# A nanobody against a molybdopterin synthase sulfur carrier subunit

The target is the molybdopterin synthase sulfur carrier subunit from Candidatus Schekmanbacteria.

Target sequence: MKVQVHLFANLVKYAPEGRNPFSVKLKPGACVKDLIRHLGIPPEQGKIILVNGRHSNEDTALSEGDEVVFMTLVEGG

Starting nanobody, numbered sequentially: QVQLQESGGGLVQAGGSLRLSCAASERTENLLYEGWFRQAPGREREFLAQIVVINGEPYYAESVKDRTTISRDNAKNTVYLEMNNLNADDTGIYFCAALYLLDPYYLVARVYWGQGTQVTVSS

Here is the predicted structure of the unmutated complex.
């Protein structure tokens, strides 16, 4: 299955070959955690996960055509 | 309804500078990020720059960070991209994008895209 990924803030450094947004091919039944591992995002990296515009977590199952956004907290500098 | 309108594209000579504007139709305290992307023919969109709206913190793609500046005029609800020392590889359609927080209680957010503006770099 293919999902669309969009990275924000300091997470843009994980964009493959500078592509952002980009598509990722995953095994059927994959979840957000599998996508995170595919991108090489370390577990200590703070992130907010949106799937199809809604706040989600690493255990959320993914489906063909899903849009996944990774962003960080927008805290006042 | 959020609408984004890019302007400032066109023909630019190699070595010249690019100055783009993107006006957003809706001003809201829930506008989280704005950014600039580009797409060369036959390629996927490439991230160029992004700004955190609340504090102005910029992020840049490594490939362009030494010649690129993103900035925002809050009064005009407009984000700008400036890029210097252009070359033929900079030719493409330049898009602005914004991430709006639509529901802060349930953390619902959506990315909006402009229609794009063509930039062509010639020698």
């Amino acid at each position: 299955m293919k999902v669309q990924v969009h990275l924000f803030a300091n997470l843009v450094k994980y964009a493959p070959e500078g592509r952002n947004p980009f598509s990722v091919k995953l095994k059927p039944g994959a979840c957000v955690k599998d996508l995170i591992r595919h991108l090489g995002i370390p577990p200590e990296q703070g992130k907010i996960i949106l799937v199809n515009g809604r706040h989600s977590n690493e255990d959320t199952a993914l489906s063909e055509g899903d849009e996944v956004v990774f962003m960080t907290l927008v805290e006042g500098g | 309804q959020v609408q984004l309108q890019e302007s400032g594209g066109g023909l630019v000579q190699a070595g010249g500078s690019l100055r783009l504007s993107c006006a957003a139709s809706e001003r809201t305290e829930n506008l989280l990020y704005e950014g600039w992307f580009r797409q060369a023919p036959g390629r996927e969109r490439e991230f160029l720059a992004q700004i955190v709206v609340i504090n102005g913190e910029p992020y840049y793609a490594e490939s362009v960070k030494d010649r690129t500046t993103i900035s925002r005029d809050n009064a005009k609800n407009t984000v700008y991209l400036e890029m210097n020392n252009l070359n033929a590889d900079d030719t493409g359609i330049y898009f602005c994008a914004a991430l709006y927080l639509l529901d802060p209680y349930y953390l619902v957010a959506r990315v909006y895209w402009g229609q794009g503006t063509q930039v062509t770099v010639s020698s």

Nothing here is measured: every structure and every effect on binding is a computed prediction.

## T28A, V52A, I54A and L107F

The first candidate carries T28A, V52A, I54A and L107F, and is predicted to bind more strongly than the starting design. In CDR3, Phe107 keeps leucine's backbone hydrogen bond and packing with target His55, while its broader ring also reaches target Leu50, Met71 and Leu73. In CDR2, Ala52 settles against target Val74, and Ala54 trades packing there for a backbone hydrogen bond to target Gly77. Ala28 makes no lasting contact. Better hydrophobic burial may explain the gain, though no replacement is isolated. This candidate becomes the reference.

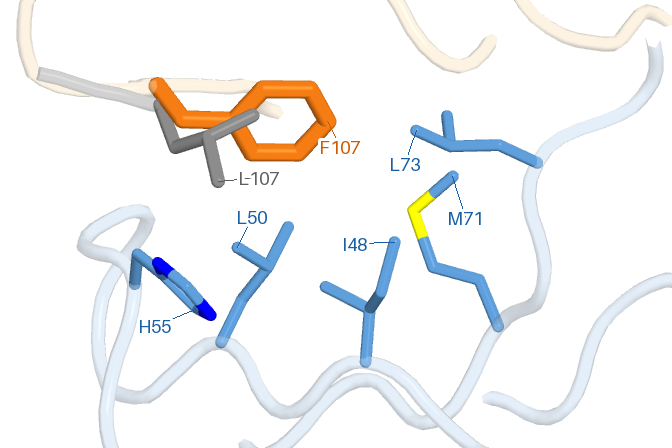
L107F (old side chain gray, new orange) is shown with target Ile48, Leu50, His55, Met71 and Leu73 (blue). In every panel, a dashed line is a polar contact in that particular model; the text follows the consensus of the predictions, so the two can differ.

## Q50E and Y59W

In the model, Q50E and Y59W together seem to leave complex formation unaffected. Both CDR2 positions keep their partners: Glu50 lies against target Phe8 and hydrogen-bonds to the Ala9 backbone, while Trp59 covers target Ala9 and Asn10. Binder Arg110 adds a hydrogen bond to the target's Asn52 backbone, but the reference stands.

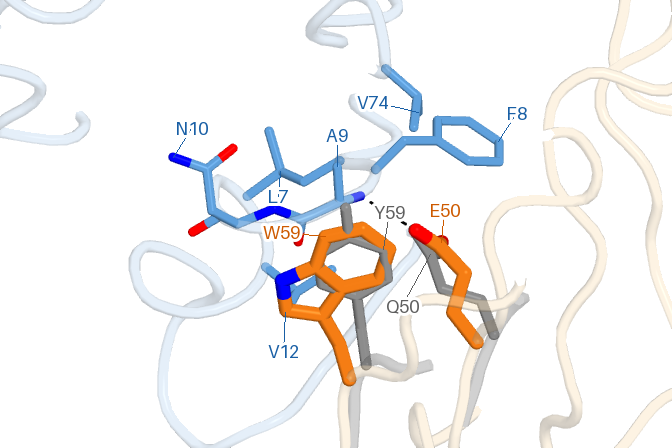
Q50E and Y59W are shown with target Phe8, Ala9 and Asn10.

## Y33L, Y59K, F107H and V111I

The set Y33L, Y59K, F107H and V111I is predicted to reduce affinity sharply. No reliable pose emerges, so the cause is uncertain. In the reference, CDR1's Tyr33 packs against target Phe8, Ala9 and Met71 and hydrogen-bonds to the Thr72 backbone, a bond that leucine's side chain cannot supply. Lys59 and His107 also bring more polar groups to largely nonpolar surfaces.

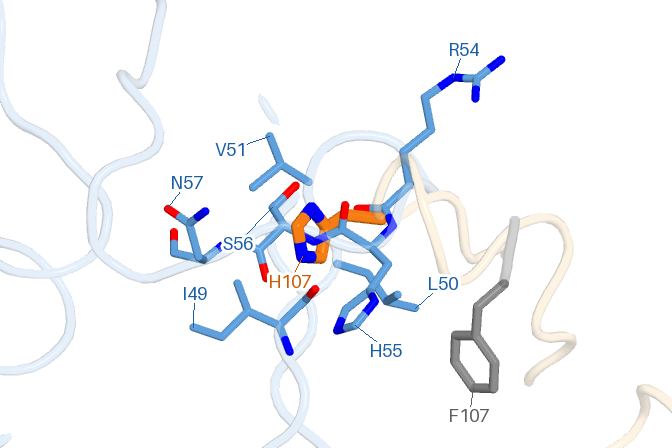
F107H, laid onto the reference pose, is shown near target Leu50, Arg54 and His55.

## A54T, L99F, F107M and V108T

With A54T, L99F, F107M and V108T, computed target engagement falls far below the reference. The model cannot place this candidate with confidence. Binder Leu99 in CDR3 ordinarily rests on target Phe8 and Met71, so enlarging it while removing the ring at 107 may spoil the hydrophobic fit.

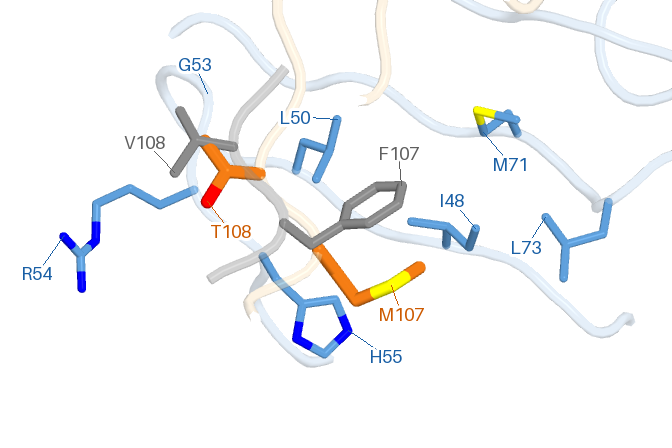
F107M and V108T are shown with target Leu50, Gly53, His55 and Met71.

## L32F, A52Q, A54L and R110K

Introducing L32F, A52Q, A54L and R110K is expected to impair binding severely. No dependable pose is found. Binder Leu32 and Arg110 only graze the target in the reference, but Ala52 sits against target Val74, where a longer, polar glutamine might fit poorly.

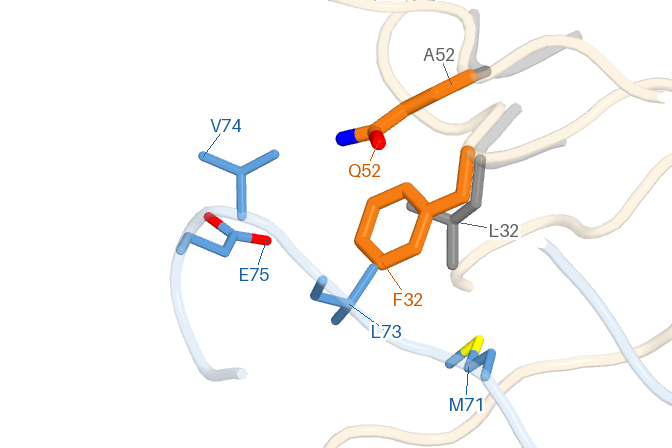
L32F and A52Q are shown with target Met71, Leu73 and Val74.

## Q50V and F107P

Carrying Q50V and F107P, the modelled complex appears far less stable than the reference. Its geometry is unresolved, leaving only chemical inference. Valine cannot reproduce the side-chain hydrogen bond to target Ala9, and proline lacks both an aromatic ring and a backbone NH to offer target His55.

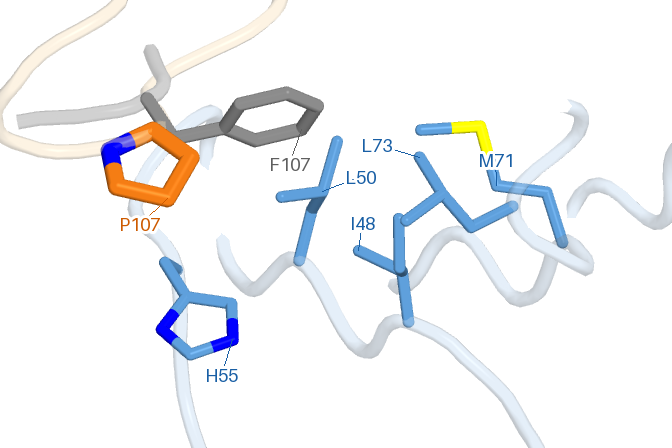
F107P is shown with target Leu50, His55, Met71 and Leu73.

## P58T and Y59W

The candidate with P58T and Y59W is predicted to bind more strongly than the reference. Where tyrosine packed against target Ala9 and Asn10, Trp59 covers Ala9 and Val12 and hydrogen-bonds to Asn10. Binder Tyr33 gains target Val74 and binder Asn55 bonds to the Glu75 backbone, although contacts with target Pro21 and Leu73 lapse.

Position 58 has no lasting contact before or after. Since Y59W brought no gain alongside Q50E, removing the proline may help the indole settle. Both replacements enter the reference.

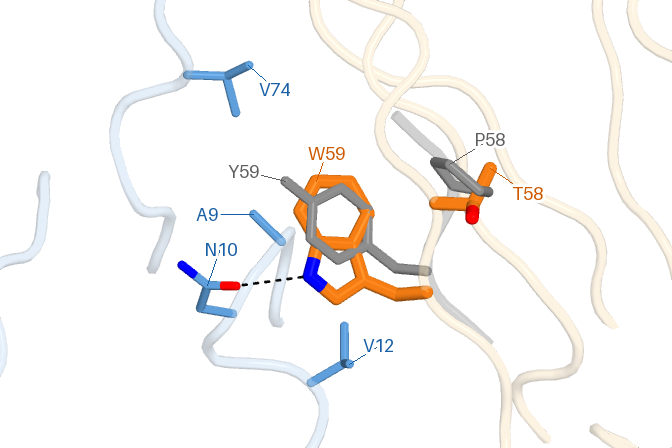
P58T and Y59W are shown with target Ala9, Asn10, Val12 and Val74.

## E57Q

Relative to the new reference, E57Q seems to leave predicted complex formation unaffected. Either side chain merely brushes target Asn10 and Val74, so the charge probably matters little at this edge of CDR2. Glu57 stays.

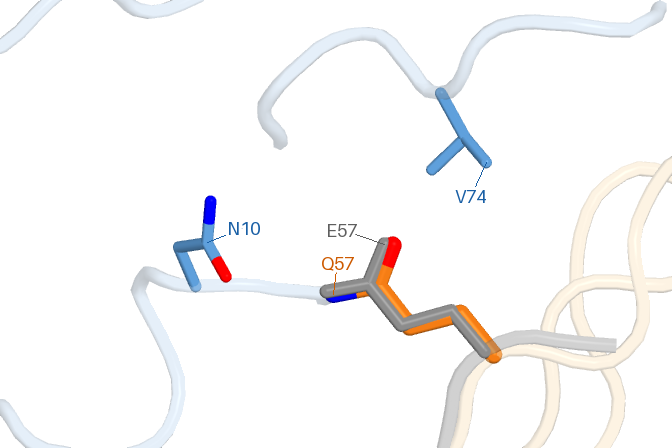
E57Q is shown with target Asn10 and Val74.

## L99F, Y106L, V108A and V111P

Together, L99F, Y106L, V108A and V111P are computed to be strongly affinity-reducing. Phe99 extends its reach to target Leu50 and Val69, but Pro111 loses valine's contact with target Phe8, and binder Asn55 stops packing against Val74. Positions 106 and 108 remain peripheral. Proline may distort CDR3, or the larger ring may crowd the interface; added contacts need not mean a better fit.

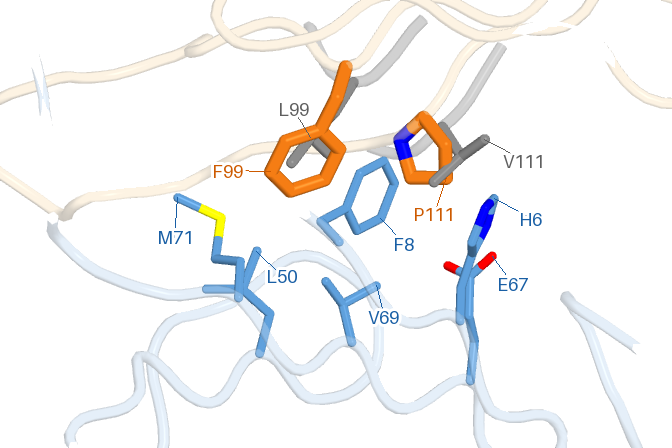
L99F and V111P are shown with target His6, Phe8, Leu50, Val69 and Met71.

## A54R, W59Y, F107Y and V108R

Under A54R, W59Y, F107Y and V108R, modelled engagement is reduced. Tyr107 holds target His55 but loses Ile48, Leu50 and Met71, perhaps because its hydroxyl is costly to bury there. Tyr59 gives up target Val12 and the hydrogen bond to Asn10, while both arginines only skim the surface. The reference is kept.

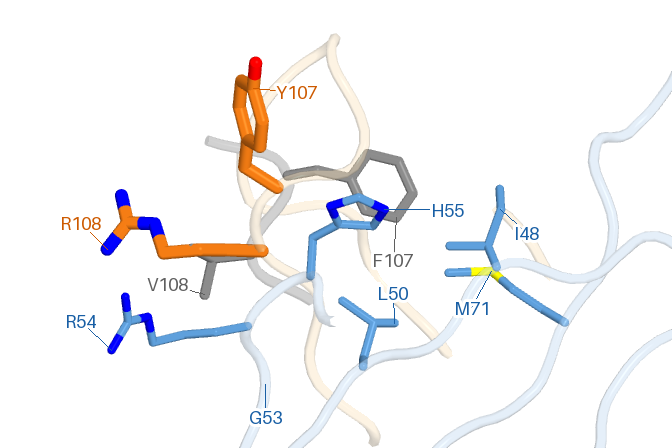
F107Y and V108R are shown with target Ile48, Leu50, Arg54, His55 and Met71.

## W59K

If W59K is introduced, the prediction is a large impairment of binding. Lysine still hydrogen-bonds to target Asn10 but abandons Ala9 and Val12, and binder Val111 slips from target His6. This lone replacement suggests that position 59 needs a broad nonpolar face, for which a hydrogen bond cannot substitute.

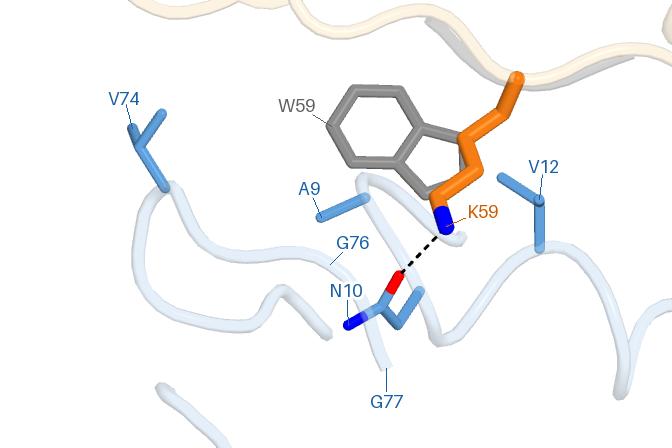
W59K is shown with target Ala9, Asn10, Val12 and Val74.

## R110K

With R110K, the computed complex appears as stable as the reference. Lysine drops arginine's hydrogen bond to the target's Asn52 backbone, and binder Phe107 loses its packing against His55. That bond therefore seems dispensable, though Arg110 is retained.

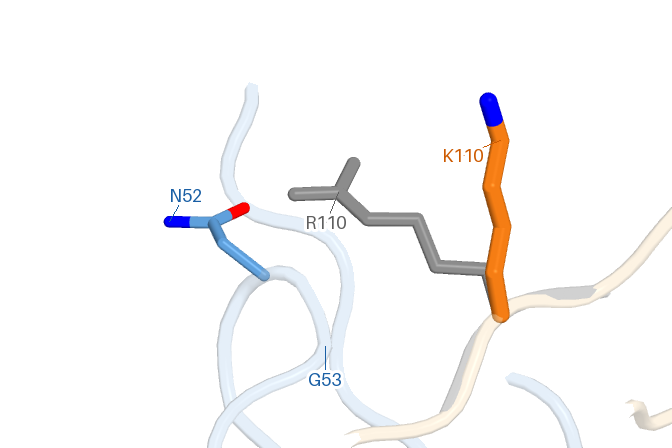
R110K is shown with target Asn52 and Gly53.

## Y33M, N55R, L99W and F107Y

The candidate bearing Y33M, N55R, L99W and F107Y is predicted to bind far less strongly than the reference. No credible pose is available to separate the causes. Methionine removes the ring and hydroxyl at 33, while tryptophan adds considerable bulk where Leu99 meets target Phe8 and Met71.

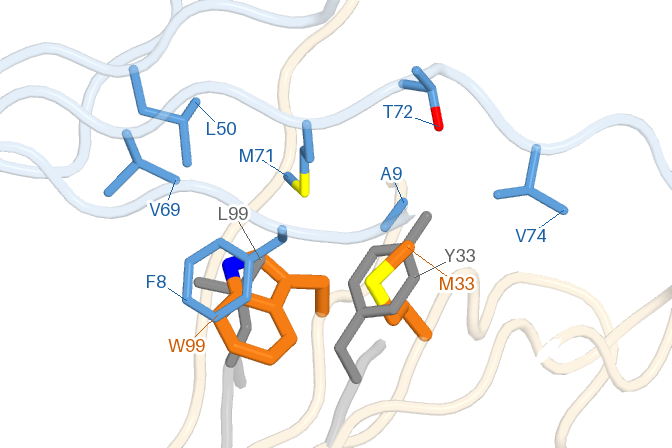
Y33M and L99W are shown with target Phe8, Ala9, Met71 and Thr72.

## Q50E

On its own, Q50E seems to favor complex formation in the model. Like glutamine, glutamate lies against target Phe8 and hydrogen-bonds to the Ala9 backbone, while binder Phe107 regains target Leu73. A carboxylate may accept that bond more strongly, but the contacts explain little. Q50E was neutral when paired with Y59W before Thr58 was present, so its benefit appears to depend on context. It joins the reference.

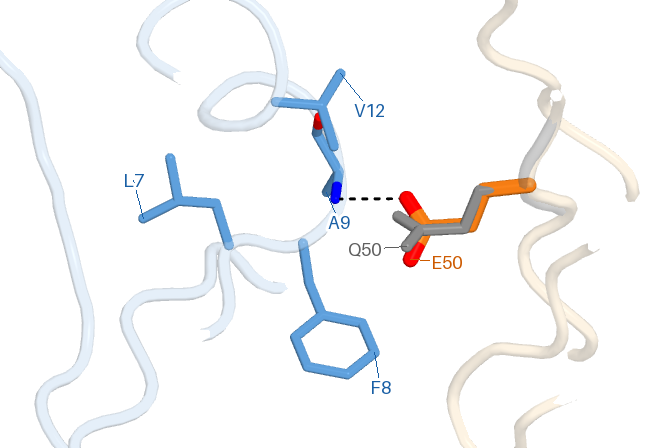
Q50E is shown with target Leu7, Phe8, Ala9 and Val12.

## Y33V and V108Y

The pair Y33V and V108Y is predicted to be affinity-reducing. Val33 keeps target Phe8 but loses Ala9, Val74 and the hydrogen bond to Thr72. Binder Phe107 also loses target Met71 and its backbone bond to His55. Tyr108 now rests on target Gly53 and Arg54, and binder Arg110 forms a salt bridge with target Glu67, yet these peripheral gains apparently cannot repay the central losses.

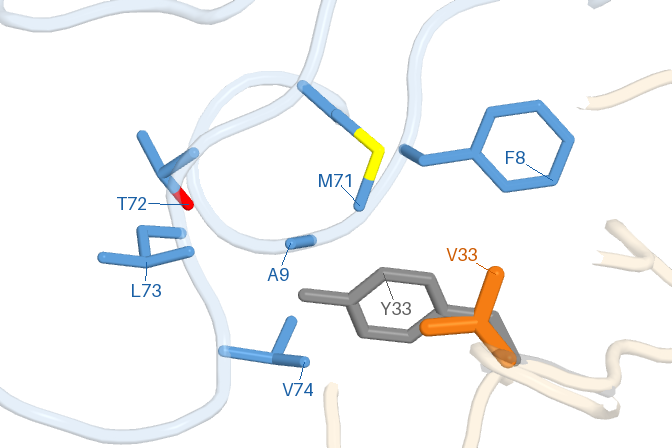
Y33V is shown with target Phe8, Ala9, Thr72 and Val74.

## L32V, Y33L, E50P and Y106G

With L32V, Y33L, E50P and Y106G, computed engagement is greatly reduced. The model finds no convincing placement. The side chains that bond to the target backbone at Thr72 and Ala9 are removed together, and the new proline and glycine could also alter the binder's loops.

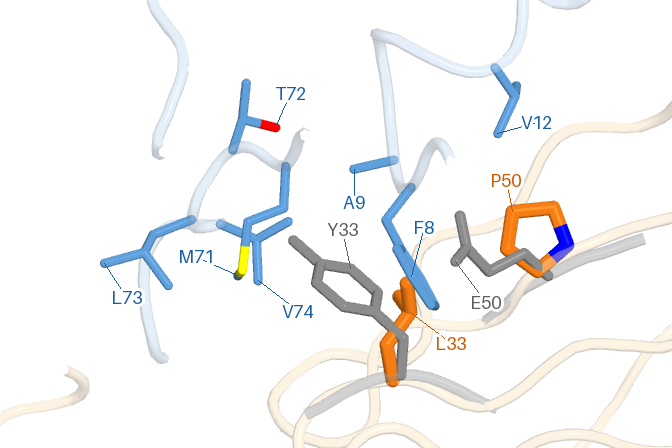
Y33L and E50P, laid onto the reference pose, are shown with target Phe8, Ala9 and Thr72.

## N55Q, L99V, Y106F and R110P

Introducing N55Q, L99V, Y106F and R110P is expected to impair binding heavily. The pose is again uncertain. Valine may be too short to span target Phe8 and Met71, glutamine may misplace the bond to target Glu75, and Pro110 could disturb the neighboring Ala109, whose backbone pairs with target Gly53.

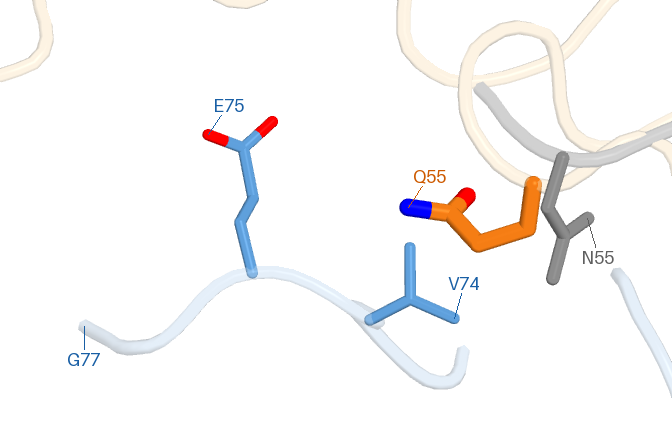
N55Q is shown with target Val74, Glu75 and Gly77.

## Y33W, A52T, L99Q and F107M

Carrying Y33W, A52T, L99Q and F107M, the predicted complex appears much less stable than the reference. Without a trustworthy pose, no single cause can be assigned. Gln99 brings a polar amide toward target Phe8 and Met71, Trp33 lacks tyrosine's hydroxyl, and Met107 exchanges a flat ring for a flexible chain.

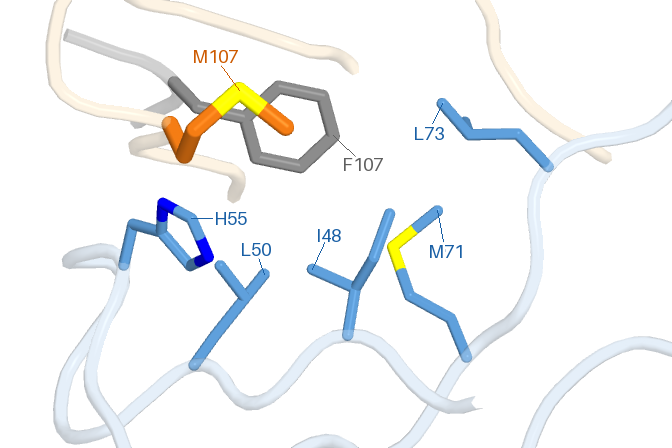
F107M, laid onto the reference pose, is shown with target Ile48, Leu50, His55 and Met71.

## A54L and E57H

The candidate with A54L and E57H is predicted to bind about as strongly as the reference. Both positions go from glancing contacts near target Val74 to no persistent contact, and binder Phe107 loses target Leu73. This rim of CDR2 seems tolerant, and neither replacement is adopted.

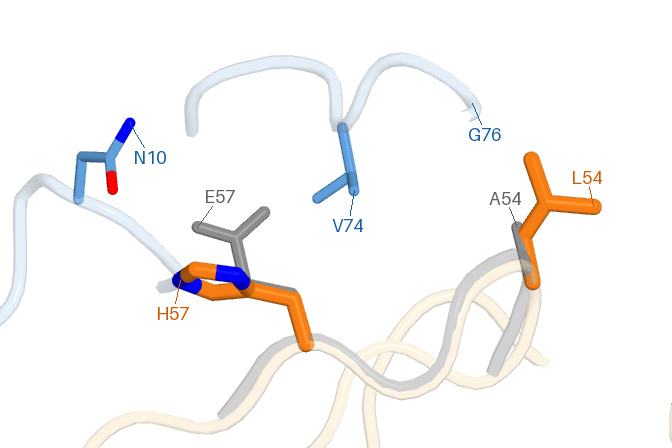
A54L and E57H are shown with target Asn10, Val74 and Gly76.

## The resulting design

The best design combines T28A, Q50E, V52A, I54A, P58T, Y59W and L107F. It is predicted to bind far better than the starting nanobody, with moderate confidence in the modelled interface.

Final sequence: QVQLQESGGGLVQAGGSLRLSCAASERAENLLYEGWFRQAPGREREFLAEIAVANGETWYAESVKDRTTISRDNAKNTVYLEMNNLNADDTGIYFCAALYLLDPYYFVARVYWGQGTQVTVSS

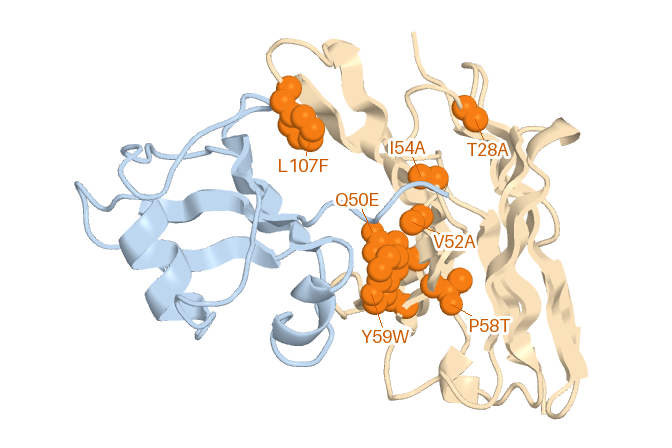
The final complex is shown with the target pale blue, the binder pale orange and the replaced side chains as orange spheres.

## What the target asks of a binder

The predictions favor hydrophobic coverage anchored by hydrogen bonds to the target backbone. Binder Phe107 covers target Ile48, Leu50, Met71 and Leu73 and pairs with His55. Leu99 spans target Phe8 and Met71, while Tyr33 offers a ring to Phe8, Ala9 and Val74 and a hydrogen bond to Thr72. Every candidate that replaces one of these fares worse, though always with other replacements present.

In CDR2, the predictions favor tryptophan at 59 beside target Ala9 and Asn10, accompanied by Thr58, and glutamate at 50 against Phe8 and Ala9. A small Ala52 and a polar Asn55 suit target Val74 and Glu75. Binder Val111 covers target His6 and Phe8, and framework Phe37, Glu44, Arg45, Phe47 and Trp113, never varied, complete the interface.

Positions 54, 57 and 110 tolerate some change. Lysine at 59 is clearly disfavored. On the weaker evidence of combined replacements, it also seems best to avoid polar groups at 99 and 107, smaller side chains at 33, and new prolines at 50 or in CDR3.